The target is the iron donor protein CyaY from an unclassified member of the Acidobacteriota: MTEQQFRLEAGRALGEALRALVPLAERRGFDLDLQDGVLQLVFDSPAPAKFVASPHGPARQIWISALGRTYRLAWNAEASAFALEGEALPALLERLTLDFLDRHPG

The starting design is an 88-residue minibinder: MSRDAREVVRRFREIVERGVREGRISRGMAAVAIDQFESFVRMYGRGEVREEDFPEAFADFTELDNDALREAVAAGRELVRELARRQR

Predicted complex (target, then binder):
């Protein structure tokens, strides 16, 4: 995938992830922000935490930092999605969010 | 976080942000790296990781073909070592 294709698809993927997470954020009370290609989920409860997702052009990947781990999502052409081990970006972020919120109820 | 831990995170952020200002690190990768470092320092303070766990926690960044990120990670490792020495 070209650099231009990557920028387009990564921007779309981050925007789709933001919109997919809005209902959860409203229901559970965490902040969502997407500015300049950086998607952030900011939690106050059960403890202060942040998930950060952003594209990395040279690797053609979306990188996530969450709870001391990094996740590197490559483009899966078959699924038309950035994914890690078959899990697309919105699903991965939702899973990480629910794992965090449900194991540490506020 | 302790005061020393906050200072170590602040110093790491300054190093990475300098790389951004110099055009050597993208804003997105800077945000990811800073969050990973702060998370590591918080876990270290809670006894959940040890100083020697740092290289594995940052292996993804050092595998990138980006000298500025490698330099920042190396500096971050030294900052965590300094933190560990102060808390003895």

The site lies on the target's beta strands and adjoining loops, around His56, Trp63, Ser65, Thr70 and Arg72, and the binder meets it with helices 2 and 3. All structures and outcomes here are computed, not measured, so real binding may differ. Each round is compared with the baseline, the best design so far.

Problem: The binder's Met29, in helix 2, rests against target His56 and Trp63. What happens with phenylalanine in its place?

Solution: Predicted affinity falls. The ring reaches the same two residues, so the contacts don't explain the loss.

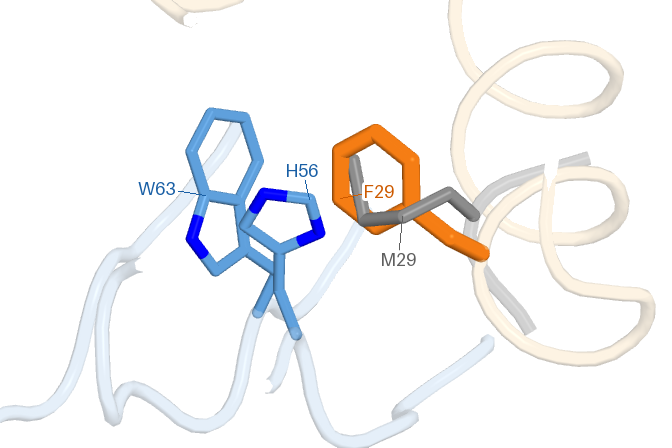
Phenylalanine in place of Met29 beside target His56 and Trp63, with the old side chain gray, the new orange and target residues blue. Throughout, dashed lines are the polar contacts of just the one model drawn; the text counts only contacts that most of the models share.

Problem: The binder's Phe61, in helix 3, lies against target Trp63 and Thr70. How does methionine fare there?

Solution: Predicted binding is greatly reduced. Methionine only grazes both residues, which suggests that this spot needs a broad ring.

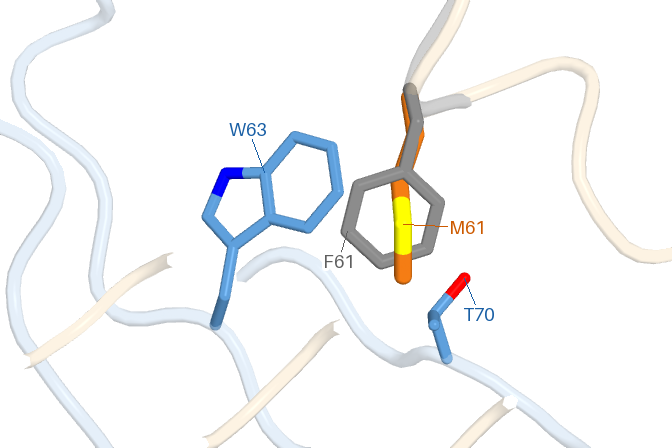
Methionine in place of Phe61, with target Trp63 and Thr70.

Problem: Binder Glu63, in helix 3, forms a salt bridge with target Arg72. What does asparagine do instead?

Solution: Predicted affinity falls sharply. Asparagine holds no lasting contact, binder Gln36 and Asp60 each lose a hydrogen bond, and Gln36 leaves target Thr70. Negative charge here may help seat the wider interface.

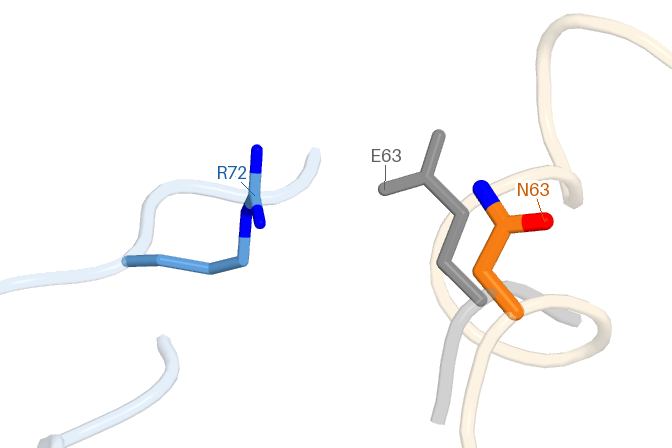
Asparagine in place of Glu63, with target Arg72.

Problem: In helix 2, binder Asp35 touches target Val52 and hydrogen-bonds to Ser65, while binder Gln36 bonds to target Ser65, Gly68 and Arg69. What about histidine in place of Asp35 and tyrosine in place of Gln36?

Solution: Predicted binding is much reduced, and the binder cannot be placed reliably. The larger rings may crowd the site, though neither edit is tested alone.

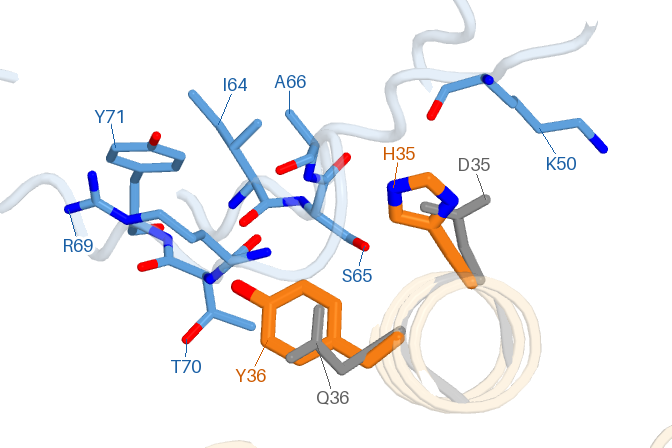
Histidine 35 and tyrosine 36 laid onto the earlier pose, near target Lys50, Ser65, Arg69 and Thr70.

Problem: Binder Gln36 also leans on target Thr70, and binder Met43, further along helix 2, brushes target Leu67 and Gly68. What follows from histidine in place of Gln36 and leucine in place of Met43?

Solution: Predicted affinity rises, and both edits enter the baseline. His36 keeps the backbone bond to target Ser65 and lies against Gly68, Arg69 and Thr70, so glutamine's other hydrogen bonds appear dispensable. Leu43 stays peripheral. The credit cannot be divided between them.

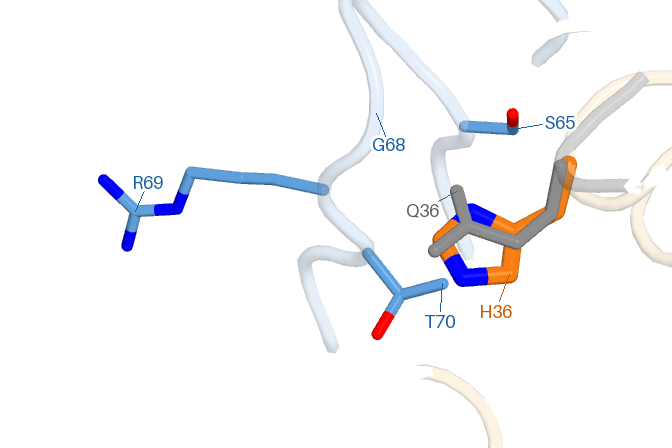
Histidine in place of Gln36, with target Ser65, Gly68, Arg69 and Thr70.

Problem: Binder Gly28, in helix 2, skims target Val38 and Ser54, and binder Phe61 meets target Trp63 and Thr70. What about serine in place of Gly28 with valine in place of Phe61?

Solution: Predicted affinity drops steeply, leaving no dependable bound arrangement. Either crowding at 28 or the missing ring at 61 could be responsible.

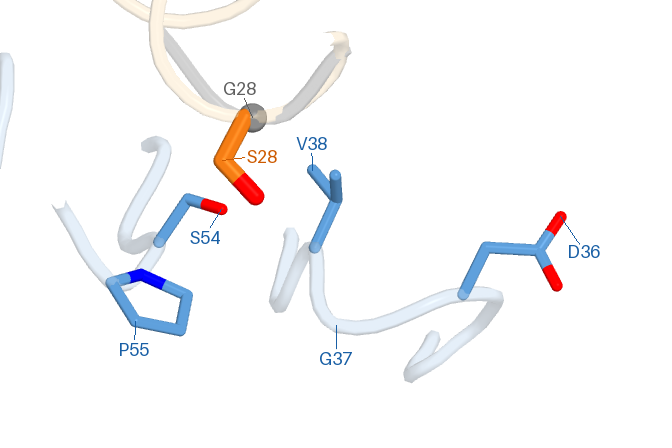
Serine in place of Gly28, laid onto the earlier pose near target Val38 and Ser54.

Problem: Binder Ala31, in helix 2, sits against target Val38. How does serine compare?

Solution: Predicted binding is reduced. The contact remains, but a hydroxyl probably makes a poor partner for the nonpolar valine.

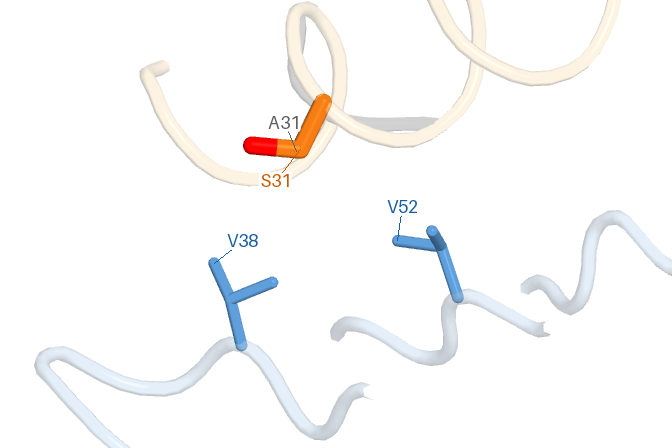
Serine in place of Ala31, with target Val38 and Val52.

Problem: The binder's Met29 and loop residue Leu64 both touch target His56 and Trp63. What happens with asparagine in place of Met29 and phenylalanine in place of Leu64?

Solution: There is a large fall in predicted affinity. Phe64 adds contacts with target Pro58 and Ala59, but Asn29 loses target Trp63. Uncovering the tryptophan may be the cost, though either edit could contribute.

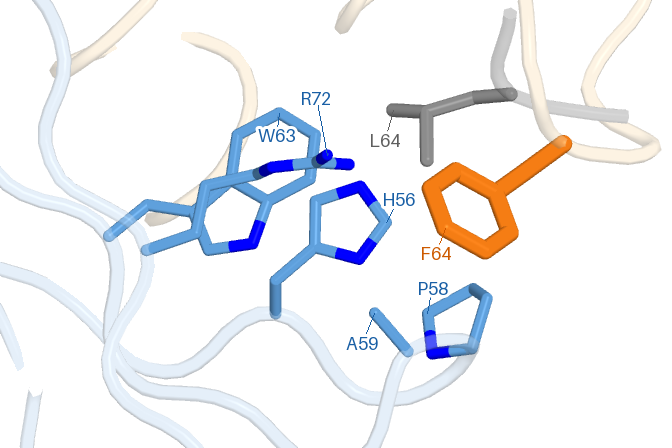
Phenylalanine in place of Leu64, with target His56, Pro58, Ala59 and Trp63.

Problem: What does valine in place of binder Phe61, the partner of target Trp63 and Thr70, do alone?

Solution: Predicted binding is greatly reduced, and the binder's placement becomes uncertain. This edit is damaging even without serine at 28. Like methionine, valine probably cannot supply the ring's flat surface.

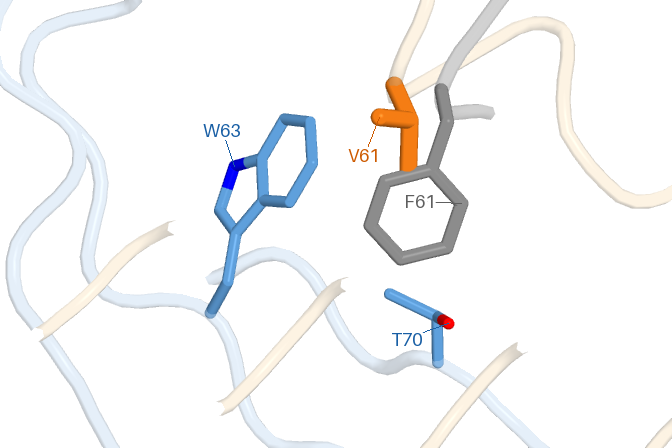
Valine in place of Phe61, with target Trp63 and Thr70.

Problem: Binder Met29 still touches target His56 and Trp63. How does phenylalanine fare there now that the baseline carries His36 and Leu43?

Solution: Predicted binding is essentially unchanged, so methionine stays. The ring keeps both partners, while binder Gly28 and Val32 gain contact with target Ser54 and Val32 loses target Trp63. The effect of this edit seems to depend on its surroundings.

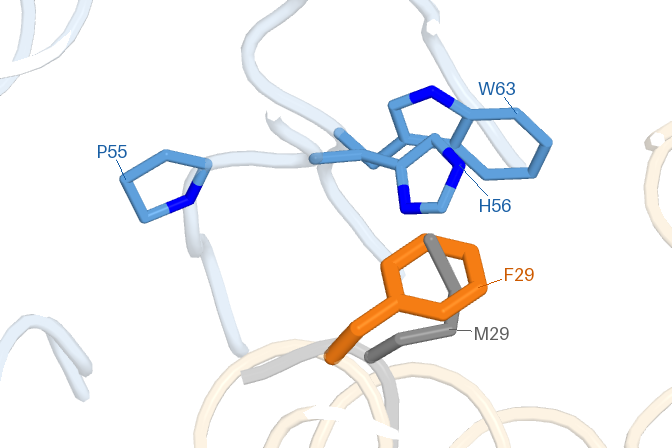
Phenylalanine in place of Met29, with target Pro55, His56 and Trp63.

Problem: Binder Leu43 lightly touches target Leu67 and Gly68. What about glutamate in its place?

Solution: Predicted affinity falls. The contact stays just as faint and offers no clear explanation, though a charge may sit poorly near the target's leucine.

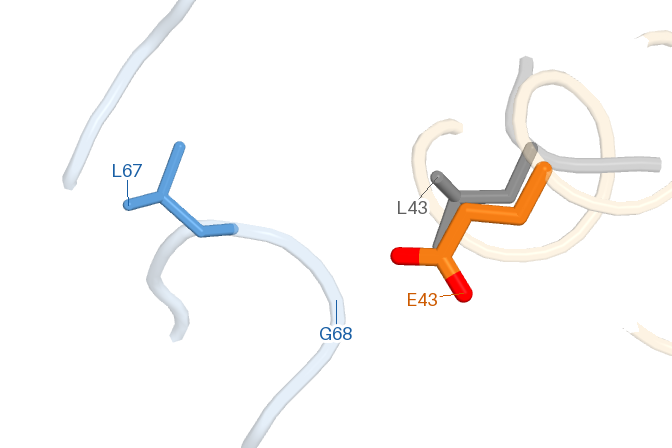
Glutamate in place of Leu43, with target Leu67 and Gly68.

Problem: Binder Asp60, in helix 3, touches target Trp63, hydrogen-bonds to Thr70 and forms a salt bridge with Arg72. What does tyrosine do there?

Solution: Predicted binding is severely reduced, with no trustworthy docked position. The likely cause is trading a compact, charged partner for a bulky neutral one.

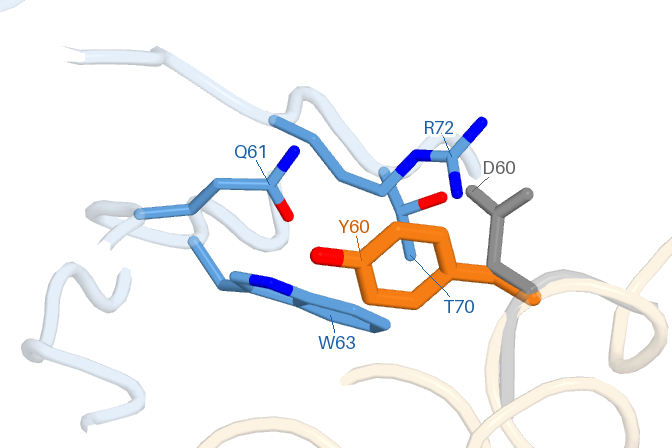
Tyrosine in place of Asp60, laid onto the earlier pose near target Trp63, Thr70 and Arg72.

Problem: Binder Ala33, in helix 2, makes no consistent contact with the target. What happens with valine in its place?

Solution: Predicted binding is improved, and Val33 joins the baseline. It has no regular target contact either, so the interface doesn't explain the gain. It might steady the binder's own fold.

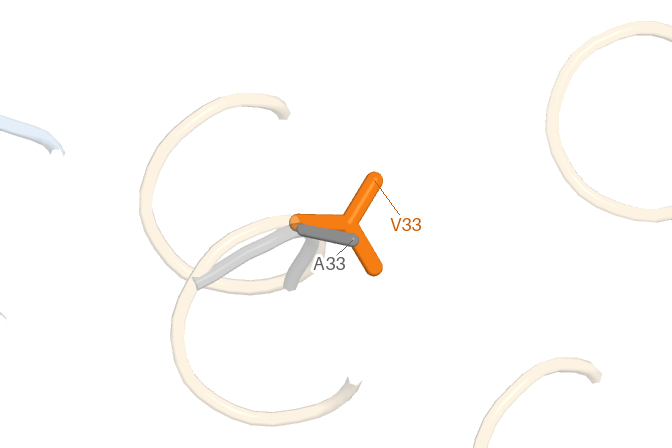
Valine in place of Ala33, with no target residue close enough to draw.

Problem: Binder Val32, in helix 2, presses on target Trp63, and binder His36 lies along target Gly68 to Thr70. What about alanine in place of Val32 and serine in place of His36?

Solution: Predicted affinity plunges, and no clear binding position emerges. Shrinking both side chains probably removes too much contact surface.

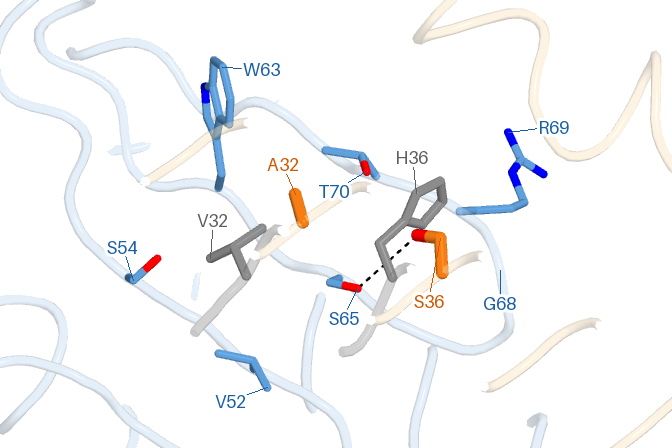
Alanine 32 and serine 36, with target Trp63, Ser65, Gly68, Arg69 and Thr70.

Problem: Binder Asp35 now touches target Lys50 and Val52 and hydrogen-bonds to Ser65. How does asparagine compare?

Solution: Predicted affinity rises, and Asn35 is carried forward. It keeps the bond to target Ser65 and adds bonds to the backbones of Lys50 and Ser65. An amide can donate hydrogen bonds where a carboxylate cannot, which likely explains the gain.

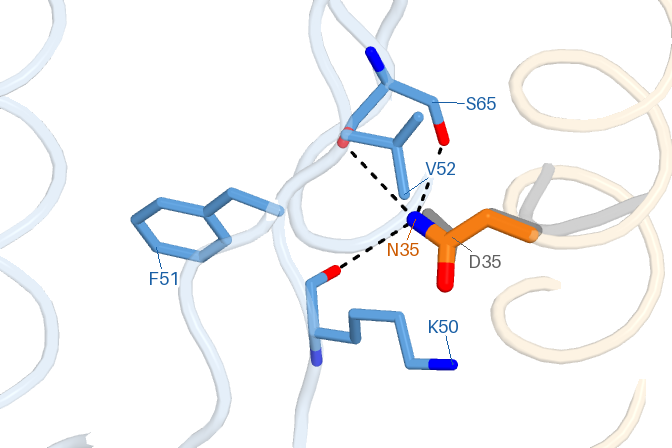
Asparagine in place of Asp35, with target Lys50, Phe51, Val52 and Ser65.

Problem: Binder His36 contacts target Ser65 and Gly68 to Thr70, while binder Glu63 now only grazes target Arg72. What follows from tyrosine in place of His36 and tryptophan in place of Glu63?

Solution: Predicted binding is much reduced. Tyrosine keeps histidine's contacts, tryptophan finds no stable partner, and binder Val32 loses target Trp63. Losing the acid is a plausible cause, but the edits are not separated.

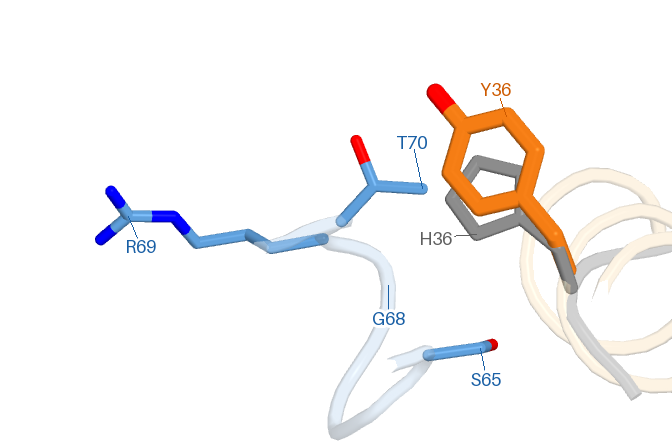
Tyrosine in place of His36, with target Ser65, Gly68, Arg69 and Thr70.

Problem: Binder Val32 rests on target Trp63. What does alanine in its place do alone?

Solution: Predicted affinity falls. Alanine loses the tryptophan and merely brushes target Val52, Ser54 and Ser65. A new backbone bond from binder Gly28 to target Ser54 apparently cannot compensate.

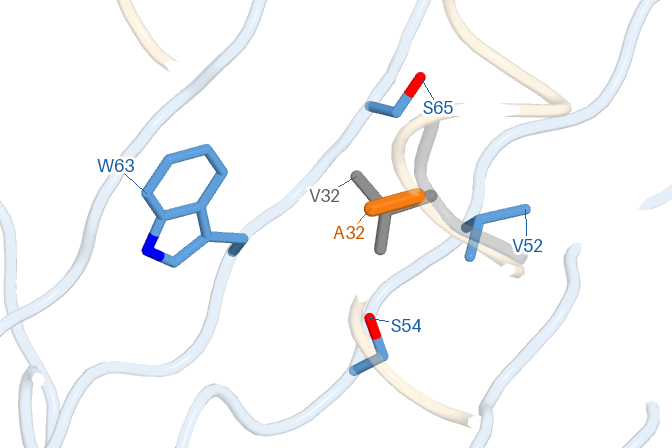
Alanine in place of Val32, with target Val52, Ser54, Trp63 and Ser65.

Problem: Binder Glu63 sits just within reach of target Arg72. What about aspartate in its place?

Solution: Predicted binding is about the same, and glutamate stays. Aspartate makes no persistent contact, suggesting that charge matters more here than a fixed salt bridge.

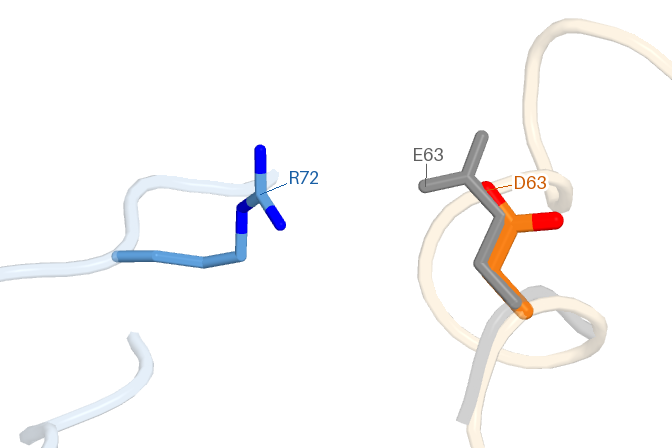
Aspartate in place of Glu63, with target Arg72.

The best design carries Val33, Asn35, His36 and Leu43, with a confidently modelled interface and predicted binding far better than at the start: MSRDAREVVRRFREIVERGVREGRISRGMAAVVINHFESFVRLYGRGEVREEDFPEAFADFTELDNDALREAVAAGRELVRELARRQR

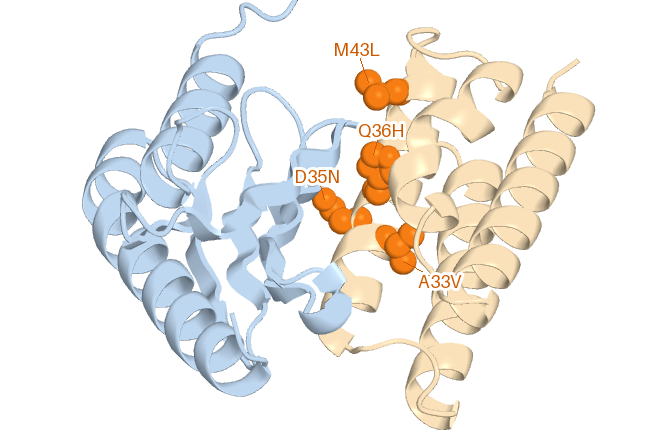
The final complex, with the target pale blue, the binder pale orange and the changed side chains as orange spheres.

The predictions favor a binder that surrounds target Trp63 with nonpolar side chains: Met29, Val32, Leu64 and especially the ring of Phe61. Beside these, they favor a small nonpolar residue at binder position 31, an amide at 35 to bond with the target's backbone, and acids at 60 and 63 near target Arg72. Histidine at 36 and leucine at 43 are favored as a pair, and valine at 33 helps from outside the interface.

The predictions argue against thinning the cover over target Trp63, removing either acid, or putting serine at 31 or glutamate at 43. No design with an added phenylalanine, tyrosine or tryptophan improves predicted binding, even when the new ring touches more of the target.